The target was a molybdate transport system regulatory protein from Burkholderiales, or possibly one domain of it: MRGMVARSTPPLVKPKPAPKLAPKPSLKLRMRVTVGDIIAIGPGKIALLQALDETGSITAAAKSLDMSYRRAWLLIDELNRALKTPAVATAAGGAKGGGSALTDSGRALITLYRQIEDTALQAAKPEIRQLMKLLAT

The starting binder was a nanobody of 119 residues: ELQLVESGGGLVQAGGSLTVSCAASGDISGIVIMGWSRQAPGKERELVAEIFSDGGTNYADTVKGRFTISRDNAKNTLYLQMNSLKPEDTAMYYCAAPKYVREGYAEHWGQGTQVTVSG

Predicted structure:
């Protein structure tokens, strides 16, 4: 019919697929300090301490981490028992119960943990660059 | 090692009330979570209520509004006040606290106290 009457249509500009953002590679160090079989200090406990510092309550800290209130309390208790001085203090409860707050030791712990991470990352920069070259991105 | 001894169970008519107690052999003021679980014959043990060291509480939906958990740190005792009891509440009731183990925590239980609701 019209088939080969060479009616050239304007070139169809196929829409290019919408550009996708390429996933950016990232490196996360997950340092764990163990005492026997217990992970005394690790990324989960440090994240919880940071969330407590930012939010001011265990309830809000747990929610920000998509963590149950029970789990948050057990992590805090395990951390406190592993330390010479508690990282989190429960205020002596008034009639309505007390609050929980990060101690000076808890703040120092966060700072030290992050400083160790940074020192390790800086020291391993050449190896990290080589590792990143192996990625398809 | 902490010992937990439940008491106060018994036979009660539907609609009645009962308080069960859990006496601890040591200081409970440092225990961040304590609770009650129950097990009916042929069923899995289920959490009933828990109380946290900040006074927060959590209840199973099946008992919310009818049961009240409390703790008295001076007496080293945990309580469960059970009101509006139903035959479905018939179970062995266990006091629980966390116990430190190699991999974090396990539940530590008492021997239980039987609650039987007739009606």
């Amino acid at each position: 019919m019209r088939g080969m009457v060479a009616r050239s249509t304007p070139p169809l500009v196929k829409p290019k697929p919408a550009p996708k953002l390429a996933p950016k590679p990232s490196l996360k160090l997950r340092m764990r300090v163990t005492v026997g079989d217990i992970i005394a200090i690790g990324p989960g406990k440090i994240a919880l301490l940071q969330a407590l510092d930012e939010t001011g309550s265990i309830t809000a800290a747990a929610k920000s981490l998509d963590m149950s209130y029970r789990r948050a309390w057990l992590l805090i208790d395990e951390l406190n028992r592993a330390l010479k001085t508690p990282a989190v203090a429960t205020a002596a409860g008034g009639a309505k119960g007390g609050g929980s707050a990060l101690t000076d030791s808890g703040r120092a712990l966060i700072t030290l943990y992050r400083q160790i991470e940074d020192t390790a990352l800086q020291a391993a920069k050449p190896e990290i660059r080589q590792l990143m070259k192996l990625l398809a991105t | 090692e902490l010992q937990l001894v439940e008491s106060g169970g018994g036979l009660v008519q539907a609609g009645g009330s009962l308080t069960v107690s859990c006496a601890a052999s040591g200081d409970i003021s440092g225990i961040v979570i304590m609770g009650w679980s129950r097990q009916a014959p042929g069923k899995e043990r289920e959490l009933v209520a828990e109380i946290f060291s900040d006074g927060g509480t959590n209840y199973a939906d099946t008992v919310k509004g009818r049961f009240t958990i409390s703790r008295d740190n001076a007496k080293n005792t945990l309580y469960l006040q059970m009101n509006s009891l139903k035959p479905e509440d018939t179970a062995m009731y266990y006091c629980a606290a966390p116990k430190y183990v190699r991999e974090g925590y396990a539940e530590h239980w008492g021997q239980g106290t039987q609650v039987t609701v007739s009606g």

The site was largely helical, comprising target Tyr69, Arg70, Trp73, Leu74, Asp77 and Arg81, along with Asp37. From the binder's first loop, CDR1, Val32 and Ile33 lay against target Trp73. CDR2 brought Phe52 and Asp54 to target Tyr69 and Trp73, while CDR3 reached target Leu74, Asp77, Arg81 and Asp37. Binder Glu50 and Glu107 formed salt bridges with target Arg70.

Numbering is sequential along each chain and follows no antibody scheme. Nothing was measured in a laboratory: structures and outcomes alike were computed.

The first variant carried Gly56→Ser in CDR2 and Glu103→Arg in CDR3. The glycine had no lasting contact, and the glutamate only grazed target Ile38. Predicted binding after these replacements was greatly improved. Ser56 rested against target Tyr69 and hydrogen-bonded to it, while Arg103 took over a salt bridge to target Asp37 from binder Arg102. Binder Tyr100 left target Asp77 and met Ile38. The added hydroxyl, the charge reversal near an acid, or both could have helped. Both replacements were kept.

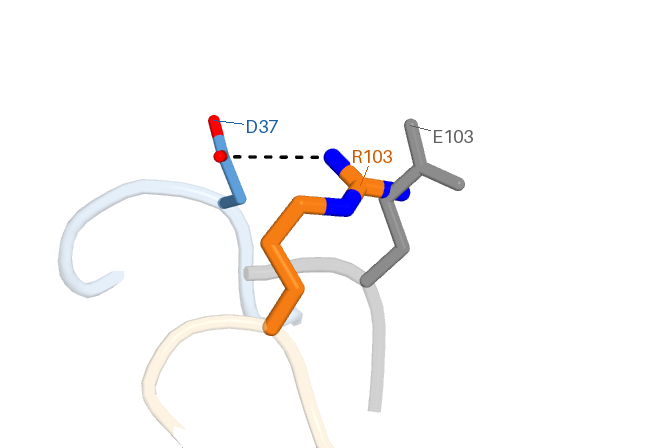
Glu103→Arg beside target Asp37, with the old side chain gray, the new one orange and the target blue. Dashes in these pictures mark polar contacts in a single prediction; only those that persist from model to model count as bonds in the text.

Val32→Tyr and Phe52→Leu changed a valine that touched target Trp73 and Asp77, and a ring that lay across target Tyr69, Arg70 and Trp73. With these on the binder, computed binding was far down against the best design so far. The complex could not be modelled reliably. Tyrosine may have crowded the site, or leucine may have lacked the flat face needed to cover it.

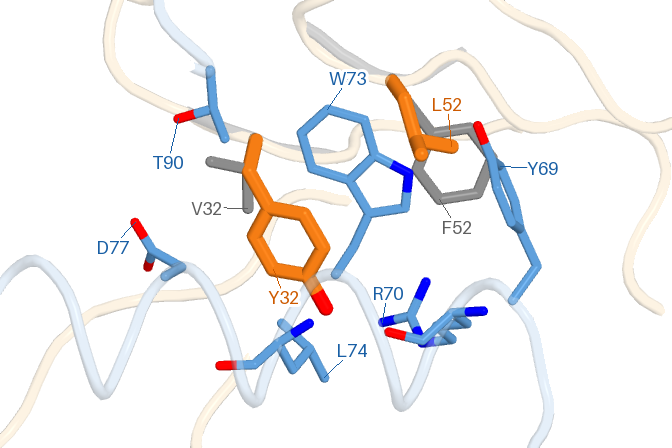
Val32→Tyr and Phe52→Leu, laid onto the earlier pose near target Tyr69, Arg70, Trp73 and Asp77.

In CDR3, Pro98→Tyr, Tyr100→Gln and Tyr105→Arg came together. Pro98 had touched target Leu74, and Tyr100 target Ile38 and Arg81. Tyr105 had lain on target Leu74 and Asp77, hydrogen-bonding to Asp77 and the Glu78 backbone. When these were introduced, predicted binding declined sharply. Tyr98 still reached target Leu74, but Gln100 only brushed it and Arg105 found no stable partner. Losing the original aromatic rings was a plausible cause, though the effects could not be separated.

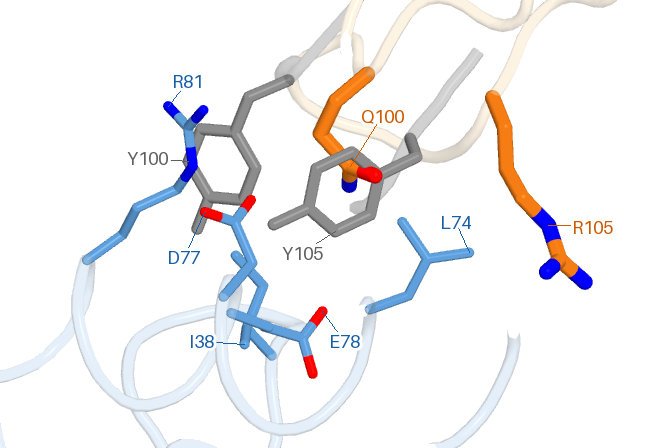
Tyr100→Gln and Tyr105→Arg with target Ile38, Leu74, Asp77, Glu78 and Arg81.

Ser53→Asp, Asp54→Gln and Ser56→Gly altered CDR2. Ser53 had skimmed target Trp73 and Thr90 through Ala92, Asp54 had touched target Trp73 and Gly99, and Ser56 had bonded to target Tyr69. Introducing them gave a steep decline in modelled binding. No dependable pose emerged. Glycine removed the hydroxyl that had reached the target tyrosine, which may have been part of the cost.

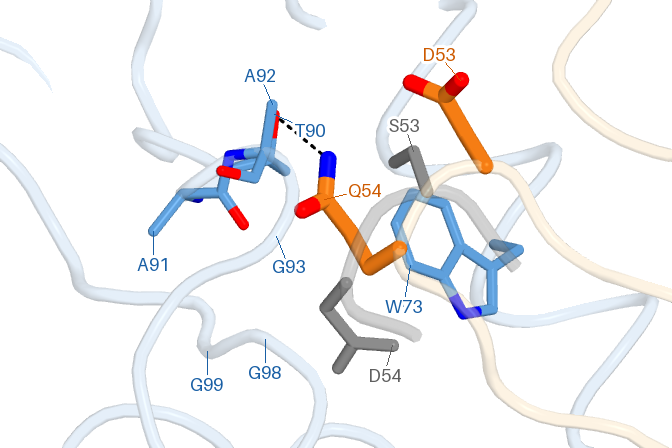
Asp54→Gln and Ser53→Asp near target Trp73, Thr90 and Gly99.

Another variant paired Ser53→Ile, at the fringe of target Trp73, with Asn58→Asp, at a CDR2 position without regular contact. Predicted affinity worsened. Ile53 settled against target Trp73. Elsewhere, binder Tyr100 returned from target Ile38 to Asp77, binder Tyr105 lost its packing on that aspartate, and binder Arg102 regained its bridge to target Asp37. These mixed changes did not clearly explain the decline.

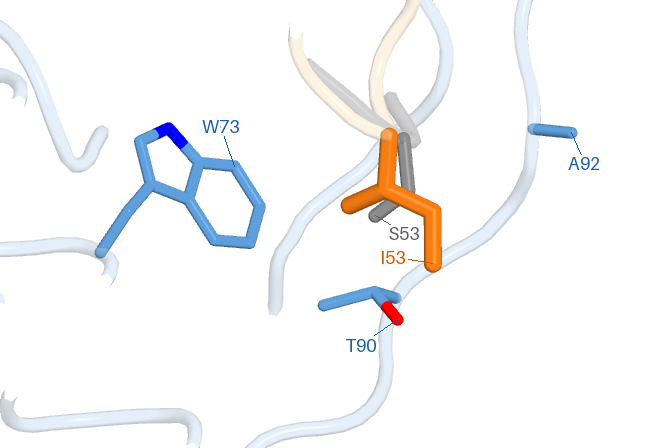
Ser53→Ile with target Trp73, Thr90 and Ala92.

Asn58→Asp was then combined with Pro98→Val and Arg103→Asn. Asn58 had no settled partner, Pro98 lay on target Leu74, and Arg103 paired with target Asp37. Binding after these replacements was predicted to improve. Asp58 met target Tyr69 and formed a salt bridge with target Lys96, while Val98 and Asn103 made only glancing contacts. Binder Asp54 gained a hydrogen bond to target Trp73, although CDR1 lost some packing. The new CDR2 contacts may have outweighed the losses, but Asp58 had also been in the preceding variant, so context seemed to matter. All three replacements were carried forward.

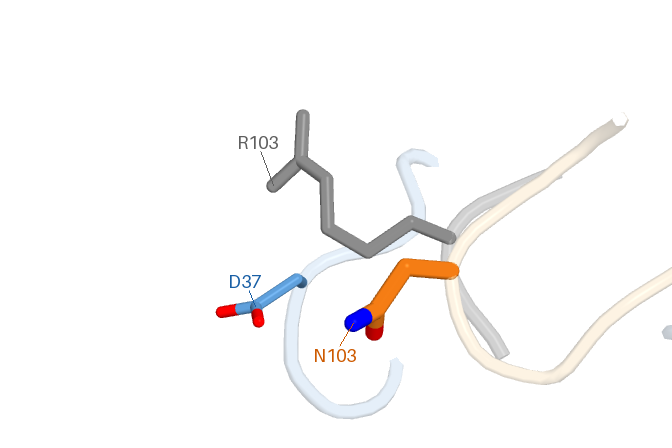
Arg103→Asn beside target Asp37.

Gly30→Asn in CDR1, with Val101→Thr and Ala106→Val in CDR3, changed residues that had no persistent contact with the target. With these on the binder, computed binding was up against the best design so far. The new side chains stayed clear of the target too, so contacts did not explain the gain; an effect on loop shape was possible. This variant became the best design so far.

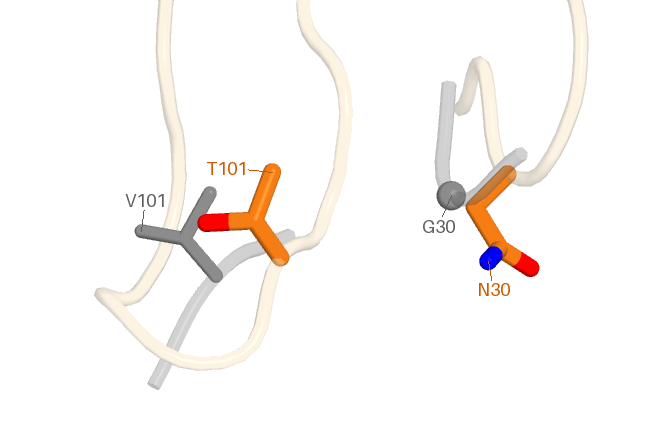
Gly30→Asn and Val101→Thr, with no target residue close enough to draw.

Asp58→Asn, Asn103→Arg and Val106→Pro followed. Of the old residues only Asp58 engaged the target, now just at Tyr69. When these were introduced, predicted binding held about steady, and they were not kept. Asn58 also lay against target Tyr69, and the other two remained unengaged. A negative charge at binder position 58 therefore appeared dispensable here.

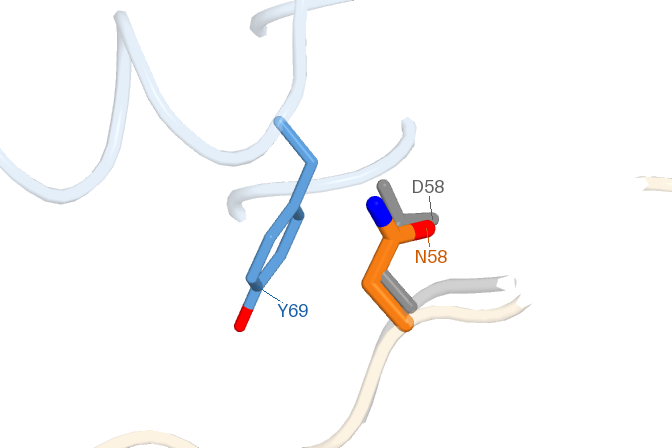
Asp58→Asn beside target Tyr69.

Ser56→Thr and Tyr105→Gln replaced the serine bonded to target Tyr69 and the tyrosine spread over target Leu74, Asp77 and Glu78. Introducing them brought a large decline in expected binding. Thr56 touched target Tyr69 and Lys96 without the hydrogen bond. Gln105 reached target Leu74 and bonded to Glu78, but lost Asp77. Either replacement could have been responsible: keeping a polar group did not preserve the original bonding geometry.

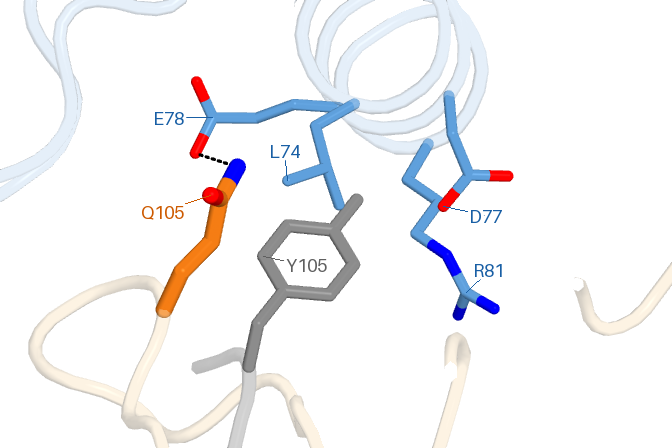
Tyr105→Gln with target Leu74, Asp77, Glu78 and Arg81.

The next variant carried Asp54→His, where the aspartate bonded to target Trp73, and Tyr105→Asn, where the ring covered target Leu74, Asp77 and Glu78. Modelled affinity worsened greatly. His54 kept the bond to target Trp73 and added contact with Thr90, whereas Asn105 scarcely reached target Leu74. The short asparagine was the likelier cause, although binder Ser56 and Asp58 also lost packing against target Tyr69.

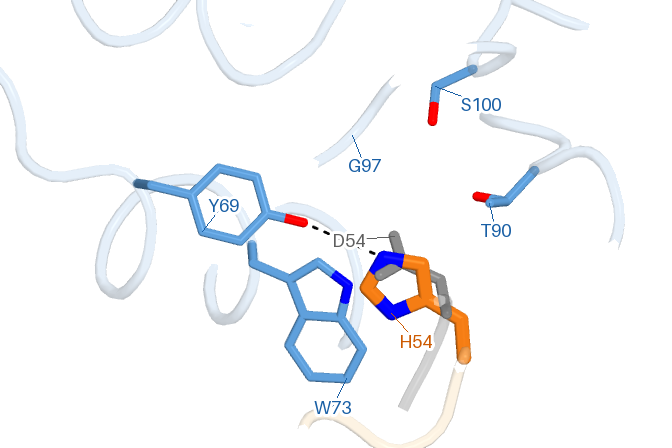
Asp54→His near target Tyr69, Trp73 and Thr90.

Asn30→Gly, Ser53→Ile and Glu107→Asp changed, respectively, an unengaged residue, one that brushed target Trp73, and one paired with target Arg70. Predicted binding afterward was essentially unchanged, and the variant was set aside. Asp107 retained the salt bridge, suggesting that a shorter acid could serve. Ile53 again leaned on target Trp73, with no evident net benefit.

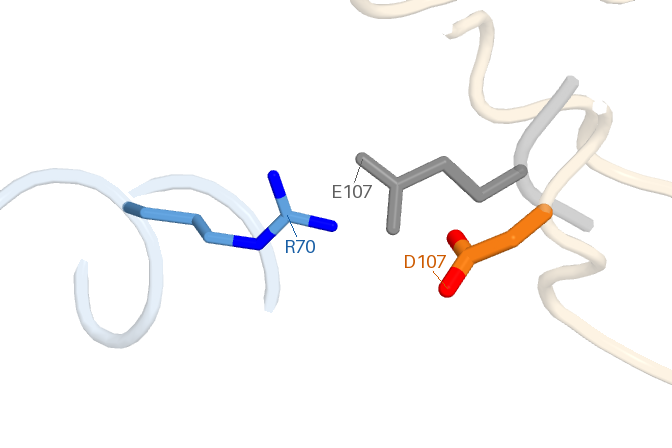
Glu107→Asp beside target Arg70.

Ile33→Met and Tyr100→Thr replaced residues resting on target Leu74 and Arg81, respectively. With these on the binder, computed binding was far down. Met33 met target Arg70 instead of Leu74, Thr100 still touched target Arg81, and binder Ser56 lost packing on target Tyr69. The cost may have come from giving up a hydrophobic pairing, or from offering the arginine a small side chain in place of a ring.

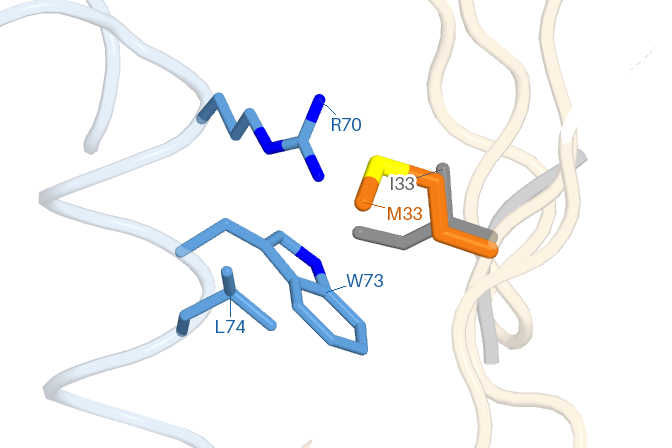
Ile33→Met with target Arg70, Trp73 and Leu74.

Phe52→Pro, Gly55→Ser and Tyr105→Gly came next. Gly55 had no regular partner, Phe52 covered target Tyr69, Arg70 and Trp73, and Tyr105 covered target Leu74, Asp77 and Glu78. When these were introduced, predicted binding declined steeply. The binder could not be placed with confidence. Removing both rings probably stripped away much of the interface, and the altered backbone flexibility could also have disturbed the loops.

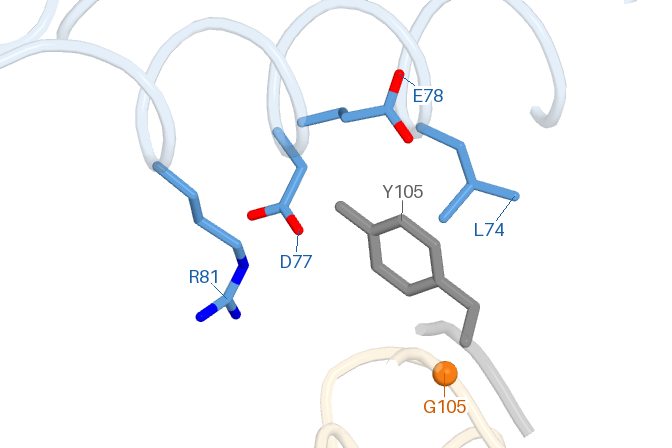
Tyr105→Gly, laid onto the earlier pose near target Leu74, Asp77, Glu78 and Arg81.

Val32→Met, Phe52→Asp and Ser53→Tyr all changed residues around target Trp73, which the serine touched only lightly. Introducing them gave a large drop in modelled binding. With no trustworthy pose, the reason remained uncertain, but a small charged aspartate seemed a poor substitute for phenylalanine against the target's aromatic rings, even with target Arg70 nearby.

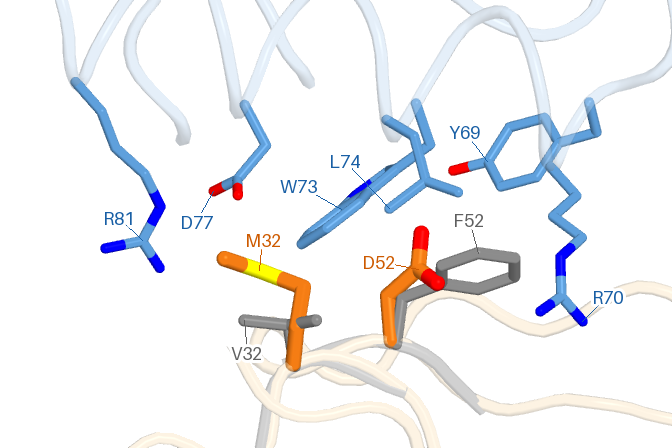
Val32→Met and Phe52→Asp, laid onto the earlier pose near target Tyr69, Arg70 and Trp73.

Val32→Tyr, Asp58→Pro and Tyr105→Asn involved every loop. The valine had touched target Trp73, the aspartate target Tyr69, and the tyrosine target Leu74, Asp77 and Glu78. Predicted affinity worsened severely, and the new contacts could not be assigned. Tyr32 and Asn105 had each appeared in an earlier unfavorable variant, which cast suspicion on both without isolating either.

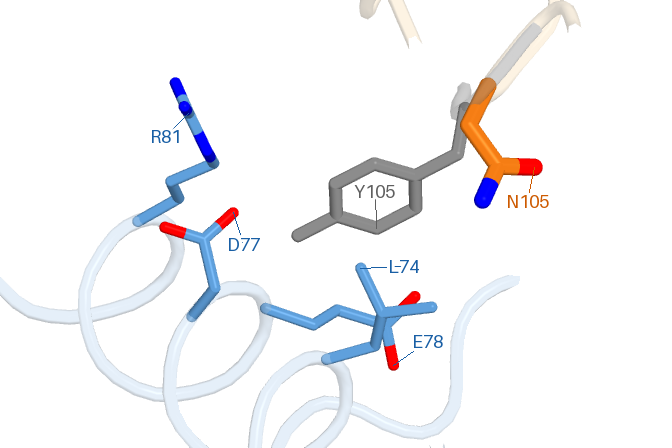
Tyr105→Asn, laid onto the earlier pose near target Leu74, Asp77 and Glu78.

Ile33→Gly, Phe52→Ile and Asp54→Asn altered a contact with target Leu74, the ring across target Tyr69, Arg70 and Trp73, and a hydrogen bond to that tryptophan. Expected binding after these replacements was greatly reduced. No reliable arrangement was found. Lost nonpolar surface was a reasonable explanation, since glycine has no side chain and isoleucine cannot reproduce a flat ring.

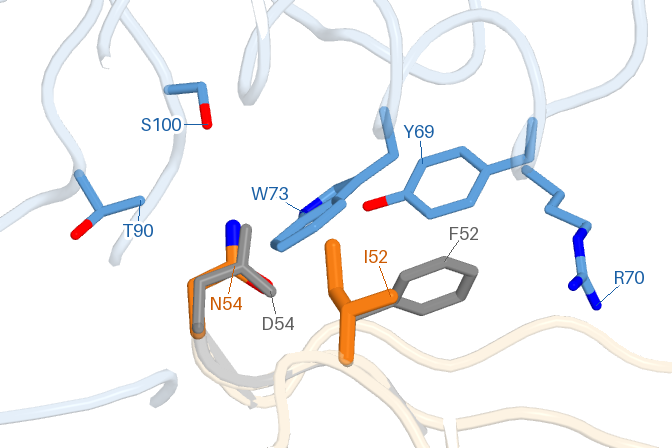
Phe52→Ile and Asp54→Asn, laid onto the earlier pose near target Tyr69, Arg70 and Trp73.

Ser53→Arg, Asn103→Arg and Glu107→Asp replaced a serine grazing target Trp73, an unengaged asparagine and an acid paired with target Arg70. With these on the binder, computed binding was roughly flat, and the best design so far stood. Arg53 lay on target Trp73 and bridged to Asp77, while Asp107 kept its bridge to target Arg70. However, Arg53 also approached target Arg81, so repulsion may have offset the new attraction.

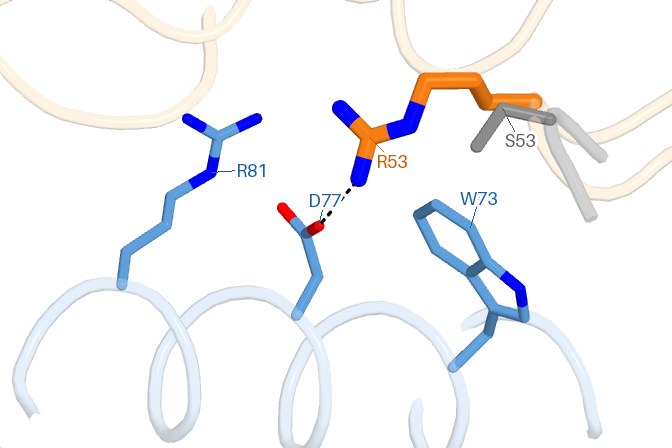
Ser53→Arg with target Trp73, Asp77 and Arg81.

Val32→Thr, Thr57→Ile and Tyr105→Arg changed the valine on target Trp73, a CDR2 residue with no lasting contact, and the ring on target Leu74, Asp77 and Glu78. When these were introduced, predicted binding declined sharply. The pose was too uncertain to interpret. As in the earlier variant with Arg105, a positive charge near the target's acids apparently did not make up for the tyrosine, though the other replacements may have contributed.

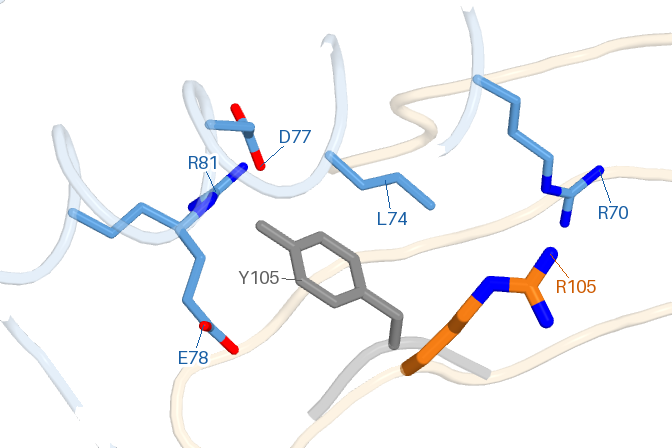
Tyr105→Arg, laid onto the earlier pose near target Leu74, Asp77, Glu78 and Arg81.

The best design overall carried Gly30→Asn, Gly56→Ser, Asn58→Asp, Pro98→Val, Val101→Thr, Glu103→Asn and Ala106→Val. It was predicted to bind far better than the start, with moderate confidence in the modelled interface.

Its sequence was: ELQLVESGGGLVQAGGSLTVSCAASGDISNIVIMGWSRQAPGKERELVAEIFSDGSTDYADTVKGRFTISRDNAKNTLYLQMNSLKPEDTAMYYCAAVKYTRNGYVEHWGQGTQVTVSG

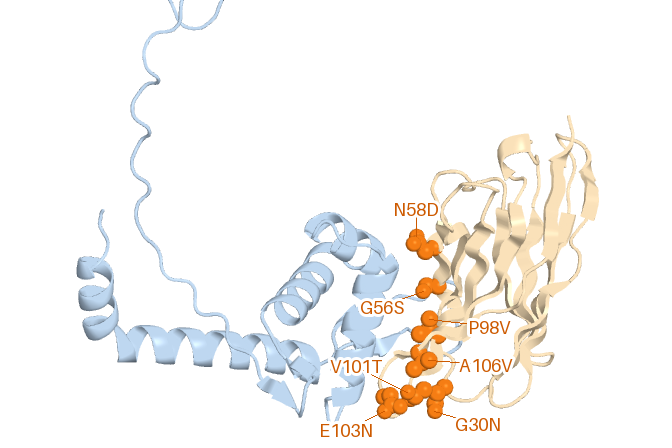
The final complex, with the target pale blue, the binder pale orange and side chains that differ from the start as orange spheres.

Taken together, the predictions favored aromatic side chains along the target's helical face. Binder Phe52 covered target Tyr69, Arg70 and Trp73, while binder Tyr105 combined packing on target Leu74 with hydrogen bonds to Asp77 and the Glu78 backbone. Beside them, compact hydrophobic residues at binder positions 32 and 33 met target Trp73 and Leu74, and binder Tyr100 met target Arg81. Every variant that replaced any of these binder residues fared far worse, although none was changed alone.

Around this core, the predictions favored small polar residues: binder Ser56 and an aspartate or asparagine at 58 for target Tyr69, and binder Asp54 for target Trp73. Acids at binder positions 50 and 107 paired with target Arg70, with either acid tolerated at 107. Larger side chains at binder position 53 added contacts without evident gain. The changes to avoid, on this computed evidence, were trading the interface rings for nonaromatic residues, altering the size or polarity of the CDR1 hydrophobic pair, and removing the hydrogen bond to target Tyr69.